# Side-chain swaps in a nanobody against a Mucilaginibacter protein

The target was the viral A-type inclusion protein from Mucilaginibacter, possibly a single domain of it.

Target sequence: MKKISIVLLTAFILSGCGDKRAEQKAILGDVLKIHEKVMSDDEQLTKNKMQLDTIIKENKLSKLDSAKLLSAKLVAADSLMDKWMHDFEPDQTKKSTEDAVVYMKAQKKQIMAIDSELNAAVKESNQYLIKVKSK

Starting nanobody, numbered sequentially along the chain: QVQLVESGGGLVQAGGSLRLSCAASGYTSSISVMGWFRQAPGKEREGVAAMPSSVDVALYADSVKGRFTISRDKGKNTVYLQMDSLKPEDTATYYCAAGVYNSDDELELQWGQGTQVTVSS

Predicted starting complex, target first:
């Protein structure tokens, strides 16, 4: 009876830690997937910024103010992505499992916001660039 | 429709400070980005600062970095421009602008009326 209780208590404790560590790793997987999508979209962001910069240099039209605001959105998204990549710590093994989960949830929220802004900035600049190029 | 109303302009001595406000009303959920532009007499309008609606990241013209701060009032679609260490060359009409989605899901600019900032030496 006492021997069984000690073994069951130890197994229960380890199982609880494993559940939280598994949750942390699942959230990390989600973060890395979103990051891969953000990195894939960054190529289009760069192309759109280069085209907007060319229009700004060559053009004195009223449409130039739209190009400046859209360029600011692209720069903001790129800057936020660069900072996040620099600051992100995928290795959370030095934290408690509870603190690792809190950290990863916060990181997922941040990268989702970056993805949303990047998508909006690319979409809006695509629409603008199509209109400006049509004659 | 989105309407933008600027306030807070005026006359100030060099080295002084002003805070501009831009209140957005109407269909403010369609705002994608807000920013400040300025135009001095005889010059082209130039961008000063911008802040996307979805993220708290601010962008500045090089000429105002470290002196001007754009910020947003959460829950009230209002952006501010805190202007510190003002110089005579900051004298201009300051315009709030917003990139706003129209019914065709395309971004269009909406402008405020402008507010005058005059910095005396």

All structures and binding effects described here were computed, and none was measured.

## Trial 1: Val57 to Ile

The binder's Val57, in CDR2, rested against Ala76 and Leu80 on a target helix. Introducing Ile there lowered the predicted affinity relative to the starting design.

The variant could not be placed reliably on the target, so its contacts were uncertain. Ile keeps the branched, nonpolar character of Val but adds a carbon, which may have been too much for an already snug fit. The starting design remained the current lead.

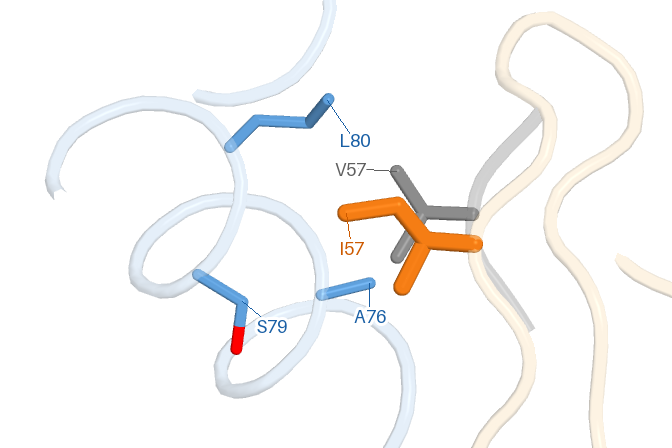
Val57 to Ile beside the target's Ala76, Ser79 and Leu80, with the old side chain in gray, the new one in orange and target residues in blue. Dashes in these pictures mark polar contacts in a single prediction; the discussion ignores those that don't recur across predictions.

## Trial 2: Glu106 to Asp

In the binder's CDR3, Glu106 formed a salt bridge with the target's Lys131. What the swap to Asp did, basically, was leave predicted binding as it was.

Asp106 made the same salt bridge. Lysine is long and flexible, so it could probably reach the acidic group on either side chain. The swap was not kept.

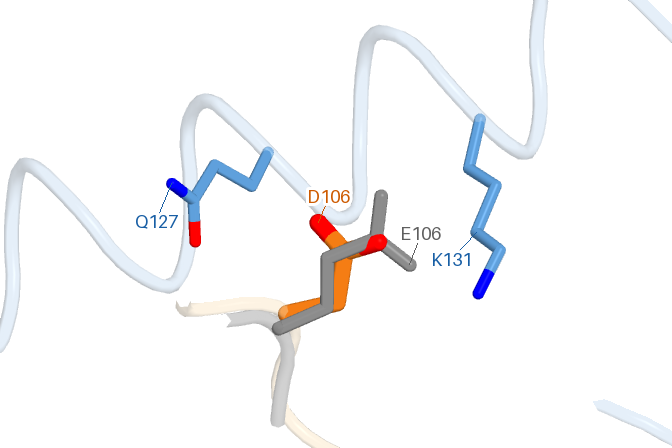
Glu106 to Asp, with the target's Gln127 and Lys131.

## Trial 3: Leu107 to His

Leu107, also in CDR3, lay against the target's Leu70 and Glu124. After the swap to His, computed binding of the target deteriorated sharply.

No trustworthy model of the complex emerged, leaving the cause uncertain. A polar imidazole ring may have been a poor substitute for a hydrocarbon side chain next to the target's Leu70. The current lead kept Leu107.

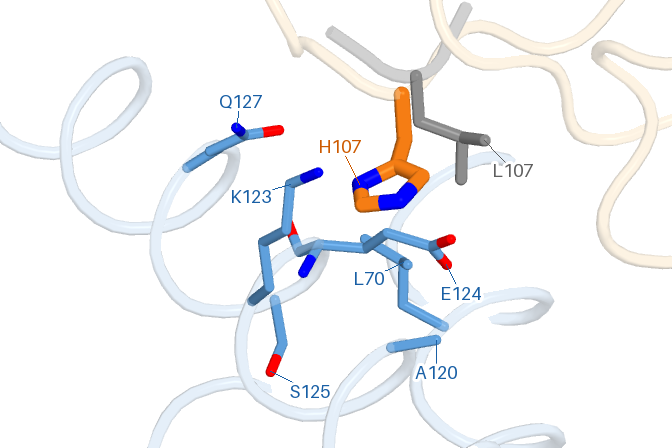
Leu107 to His, overlaid on the earlier design's pose, with target residues including Leu70, Glu124 and Gln127.

## Trial 4: Val33 to Glu, Ser54 to Asn and Asp105 to Trp

These swaps spanned all three binder loops. Val33 in CDR1 touched the target's Leu69 and Lys73, and Ser54 in CDR2 hydrogen-bonded to its Glu117. Asp105 in CDR3 made a salt bridge with the target's Lys123 and a backbone hydrogen bond with its Gln127. Compared with the current lead, the triple swap produced much looser predicted binding.

The variant's position on the target was unclear, and no single swap could be blamed. Each carried a risk: Glu put a charge beside a leucine, Asn changed the reach of a hydrogen-bonding group, and Trp removed a charge needed for a salt bridge. All three were dropped.

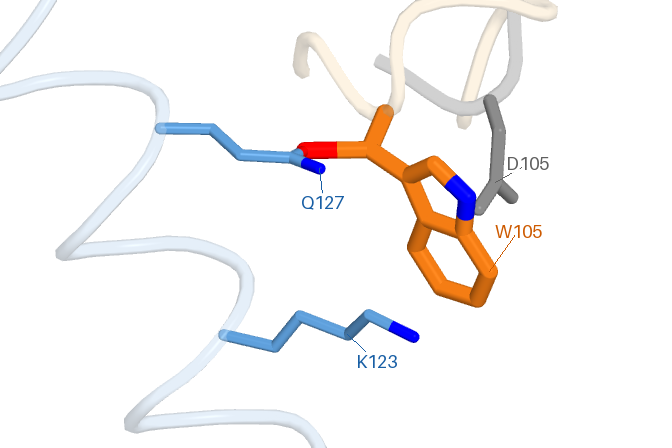
Asp105 to Trp, with the target's Lys123 and Gln127.

## Trial 5: Gly99 to Leu

Gly99, near the start of the binder's CDR3, had no side chain and only grazed the target's Leu69. Consider the swap to Leu, which greatly improved predicted binding.

Leu99 nestled against the target's Ser66, Leu69 and Leu70. It likely filled an empty space and shielded the two target leucines from water. Elsewhere, the binder's Leu59 reached the target's Ala72, and Leu107 gained a backbone hydrogen bond with the target's Gln127. The binder's Val33, Arg45 and Pro52 lost contact with the target's Lys73, Lys68 and Glu117, respectively, but the new packing apparently outweighed this. The variant became the current lead.

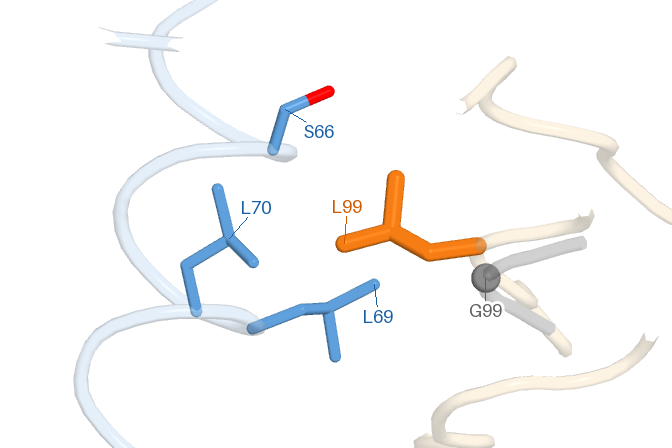
Gly99 to Leu, with the target's Ser66, Leu69 and Leu70.

## Trial 6: Gly35 to Ser

The binder's Gly35, at the end of CDR1, also made only glancing contact with the target's Leu69. The swap to Ser was a gain for predicted binding.

Ser35 sat against that leucine, and the binder's Val33 recovered its contact with the target's Lys73, although Leu99 slipped away from the target's Ser66. Ser35 showed no hydrogen bond to the target, so the benefit probably came from filling a small gap. Ser35 joined Leu99 in the current lead.

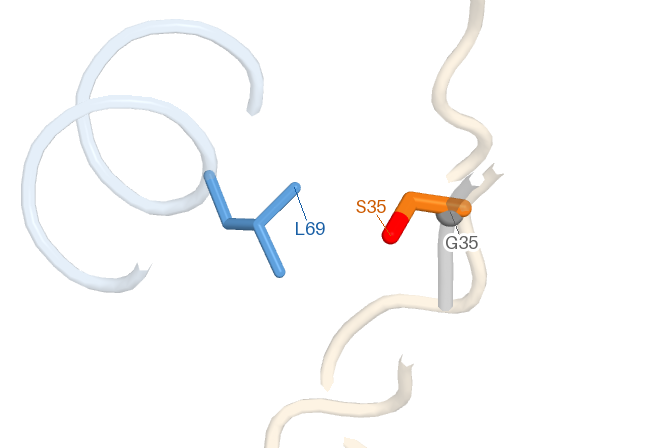
Gly35 to Ser, with the target's Leu69.

## Trial 7: Val57 to Ile, Glu106 to Asp and Leu109 to Val

In the current lead, Val57 touched the target's Ala76 and Leu80, Glu106 paired with its Lys131, and Leu109 in CDR3 leaned on its Asp65. Introducing the three swaps together lowered the computed affinity.

Ile57 and Asp106 kept their predecessors' partners, while Val109 touched the target's Asp65, Ser66 and Leu69. The binder's Leu99 regained the target's Ser66, but Ser35 lost the target's Leu69 and Leu107 lost its backbone hydrogen bond. Ile57 was a plausible culprit given trial 1, though this combination could not establish that. None of the swaps was kept.

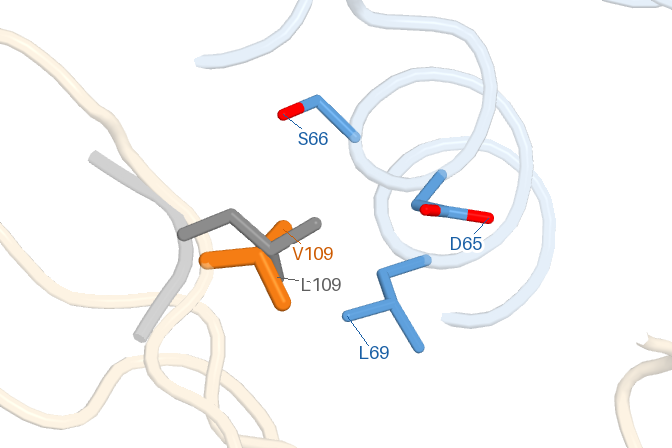
Leu109 to Val, with the target's Asp65, Ser66 and Leu69.

## Trial 8: Leu107 to Asn

The binder's Leu107 now rested on the target's Glu124 and made a backbone hydrogen bond with its Gln127. What the swap to Asn did was reduce predicted binding severely.

Asn107 touched the target's Leu70 but gave up both of those contacts. Nearby, the binder's Tyr101 and Asp105 lost their hydrogen bonds with the target's Glu124 and Gln127, respectively, and some new packing elsewhere did not compensate. Together with the His result, this suggested that the site needed more nonpolar surface than either polar residue offered. Leu107 stayed.

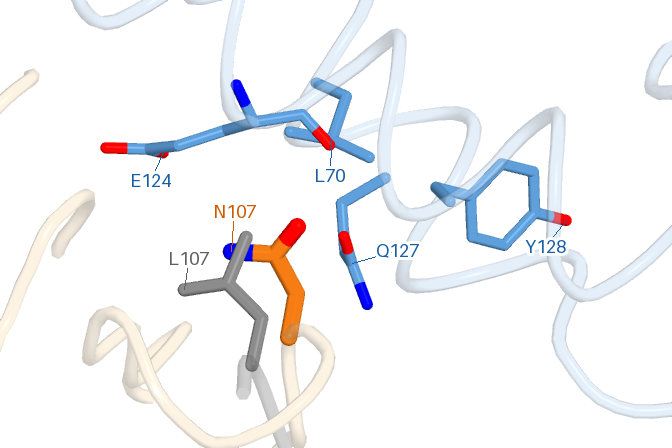
Leu107 to Asn, with the target's Leu70, Glu124, Gln127 and Tyr128.

## Trial 9: Leu107 to Trp

The same binder leucine, with its contacts to the target's Glu124 and Gln127, was next replaced by Trp. Modelled binding of the target deteriorated after this swap.

Trp107 spread across the target's Leu70, Glu124 and Tyr128. It hydrogen-bonded to the target's Gln127 and the backbone of Glu124, and made a backbone hydrogen bond with the target's Ser66. The binder's Asp104 also gained a backbone hydrogen bond with the target's Lys131.

However, the binder's Tyr101 moved from the target's Glu124 to Gln127, losing its hydrogen bond, and Asp105 lost its own bond to that glutamine. The large ring may have cost its neighbors more than it contributed in this loop. The current lead was unchanged.

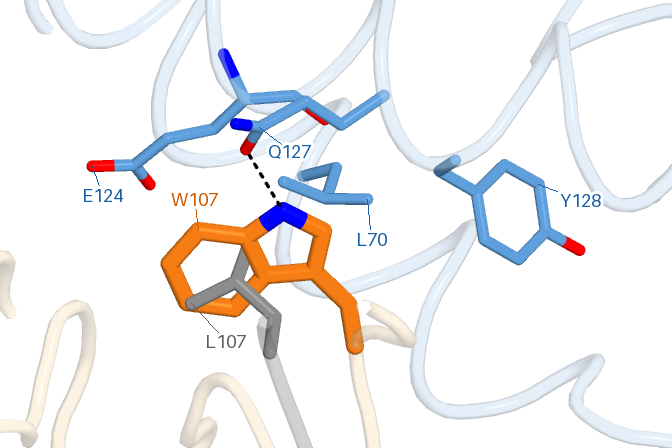
Leu107 to Trp, with the target's Leu70, Glu124, Gln127 and Tyr128.

## Trial 10: Asn102 to Asp

The binder's Asn102, in CDR3, had no lasting contact with the target. Compared with the current lead, the swap to Asp produced about equivalent predicted binding.

Asp102 found no steady partner either, which probably explained why the added charge mattered so little. Asn102 was retained.

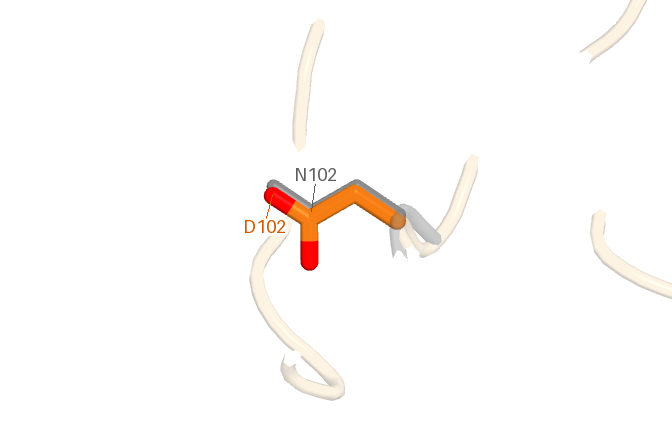
Asn102 to Asp, with no target residue near enough to be drawn.

## Trial 11: Asp104 to Asn, Leu107 to Trp and Leu109 to Val

All three swaps fell in the binder's CDR3. Asp104 had no persistent target partner, Leu107 contacted the target's Glu124 and Gln127, and Leu109 touched its Asp65. Consider the combination, which improved predicted binding.

Trp107 made the same contacts as in trial 9, and the binder's Tyr101 again traded the target's Glu124 for Gln127. Val109 touched the target's Asp65 and Ser66. Asn104 made a backbone hydrogen bond with the target's Lys131, as Asp104 had done alongside Trp107. This time, the binder's Asp105 did not lose its hydrogen bond.

Since Trp107 alone had weakened predicted binding, its neighbors evidently mattered. A smaller residue at 109 or one less charge at 104 may have helped the loop accommodate the ring, but their roles could not be separated. All three swaps entered the current lead.

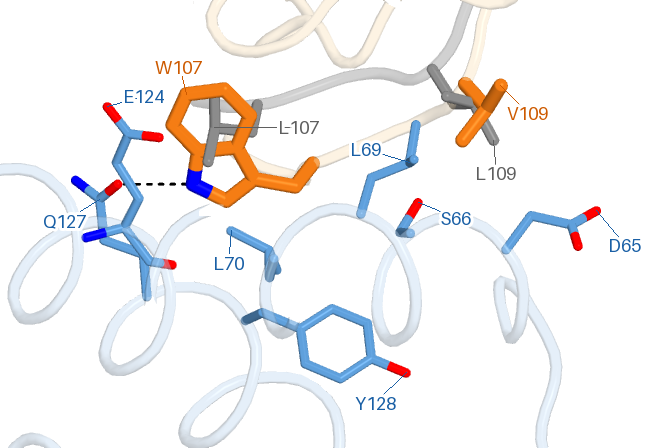
Leu107 to Trp and Leu109 to Val, with the target's Asp65, Ser66, Leu69, Leu70, Glu124, Gln127 and Tyr128.

## Trial 12: Ser35 to Asp

The binder's Ser35 lay against the target's Leu69. The swap to Asp was a large loss for predicted binding.

Asp35 still touched that leucine, but the binder's Phe37 and Trp107 lost contact with the target's Asp65 and Leu70, respectively. Burying a carboxylate against a nonpolar side chain strips it of water without supplying a partner, which likely explained the penalty. Ser35 stayed.

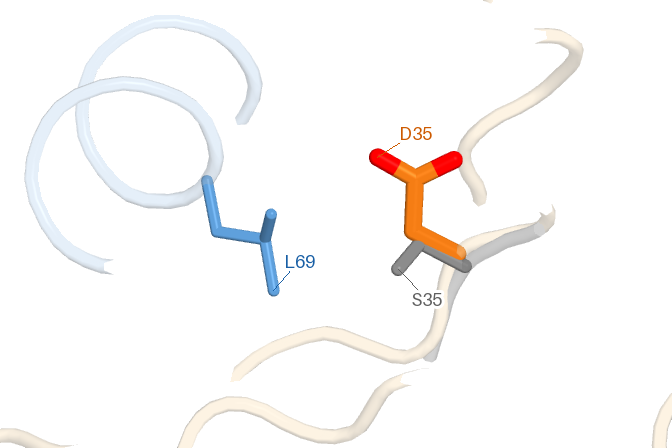
Ser35 to Asp, with the target's Leu69.

## Trial 13: Trp107 to Leu

The binder's Trp107 covered the target's Leu70, Glu124 and Tyr128 and hydrogen-bonded to its Ser66, Glu124 and Gln127. Reintroducing Leu, with Asn104 and Val109 still in place, lowered the predicted affinity.

Leu107 made only its earlier contacts with the target's Glu124 and Gln127. The binder's Tyr101 returned to the target's Glu124, but Ser35 lost the target's Leu69 and Asn104 lost its Lys131. This swap isolated the contribution of Trp107, which was favorable here despite being unfavorable in trial 9. Its broad contact apparently paid off only with suitable neighbors. The current lead kept Trp107.

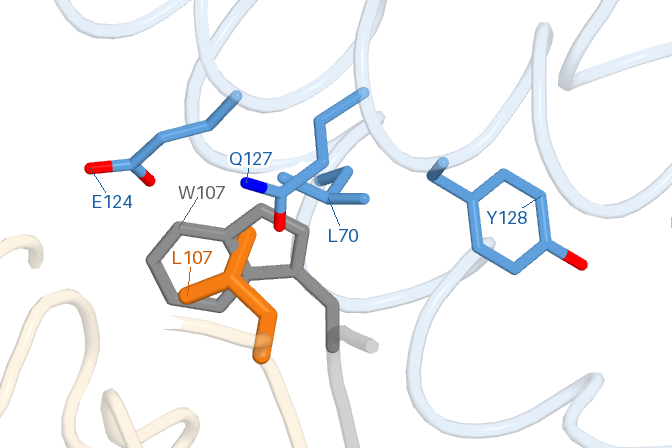
Trp107 to Leu, with the target's Leu70, Glu124, Gln127 and Tyr128.

## Trial 14: Val33 to Ala, Ala50 to Ser and Ser54 to Lys

The binder's Val33 touched the target's Leu69 and Lys73. In CDR2, Ala50 brushed the target's Leu69 and Ala72, while Ser54 hydrogen-bonded to its Glu117. What these swaps did together was reduce computed binding by a wide margin.

Ala33 and Ser50 both fell short of the target's Leu69. Lys54 hardly reached the target's Glu117, so the hydrogen bond vanished and no salt bridge replaced it, despite the opposite charges. Either loss could have mattered, and the swaps' individual effects were unknown. The variant was set aside.

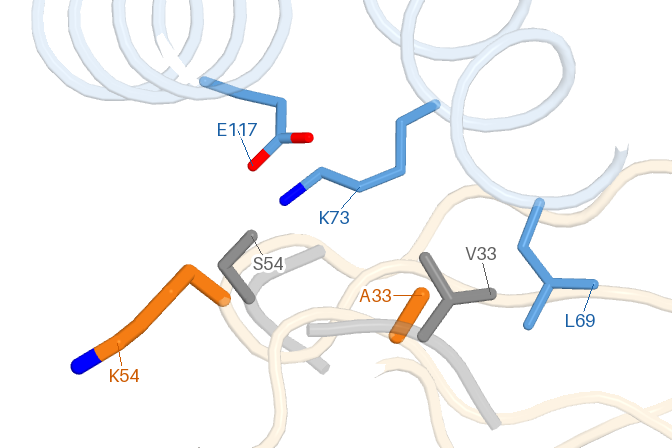
Val33 to Ala and Ser54 to Lys, with the target's Leu69, Lys73 and Glu117.

## Trial 15: Ser35 to Asn, Leu59 to Ile and Val109 to Phe

The binder's Ser35 touched the target's Leu69, Leu59 in CDR2 lay along its Ala72, Val75 and Ala76, and Val109 met its Asp65 and Ser66. After the three swaps, predicted binding deteriorated steeply.

The modelled complex was too uncertain to reveal new contacts. Asn and Phe added bulk where smaller residues had fitted, and Ile moved a branch closer to the backbone, so crowding was possible but could not be assigned to any one swap. None was kept.

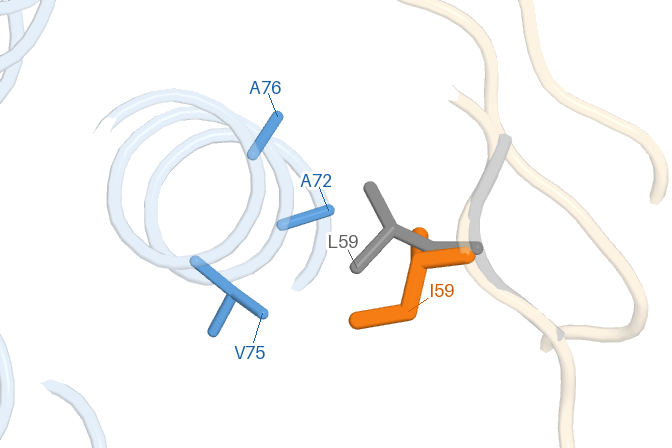
Leu59 to Ile, overlaid on the earlier design's pose, with the target's Ala72, Val75 and Ala76.

## The final design

The best design came from trial 11 and carried Gly35 to Ser, Gly99 to Leu, Asp104 to Asn, Leu107 to Trp and Leu109 to Val. It was predicted to bind far better than the starting nanobody, and its interface was modelled with confidence.

Final sequence: QVQLVESGGGLVQAGGSLRLSCAASGYTSSISVMSWFRQAPGKEREGVAAMPSSVDVALYADSVKGRFTISRDKGKNTVYLQMDSLKPEDTATYYCAALVYNSNDEWEVQWGQGTQVTVSS

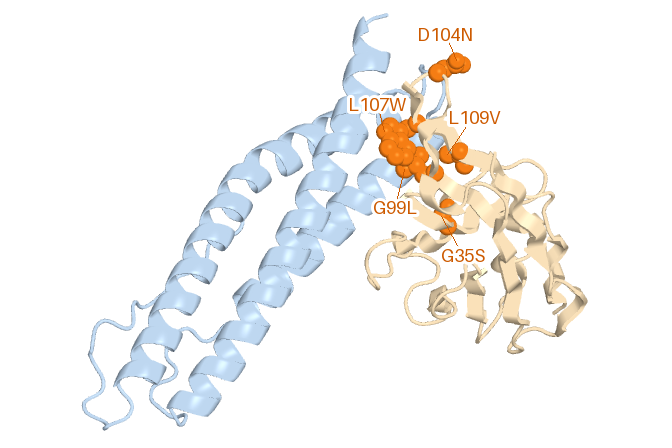
The whole final complex, with the target in pale blue, the binder in pale orange and the side chains that differ from the start as orange spheres.

## What this target wants from a binder

Above all, the predictions favored close, uncharged packing around the target's Leu69 and Leu70. That meant a nonpolar Leu at binder position 99 and a small Ser at 35, with Val33 and Phe37 also covering the target's Leu69. Farther along that helix, the binder's Val57 and Leu59 fitted the nonpolar surface from Ala72 to Leu80.

At binder position 107, the predictions favored a sizable, mostly nonpolar side chain. Trp, bridging the target's Leu70 and Tyr128, was preferred when accompanied by Asn104 and Val109, whereas Leu was preferred without them.

Polar contacts completed the modelled interface, though their separate worth was untested. The binder's Ser32 bonded to the target's Lys73 and Glu124, and Ser54 to its Glu117. The binder's Arg45 and Glu108 formed salt bridges with the target's Asp65 and Lys63, respectively. Binder positions 102 and 106 tolerated Asp without predicted benefit.

The predictions argued against Asp at binder position 35, His or Asn at 107, Ile at 57 and, less certainly, combinations that gave up both packing on the target's Leu69 and the hydrogen bond to its Glu117.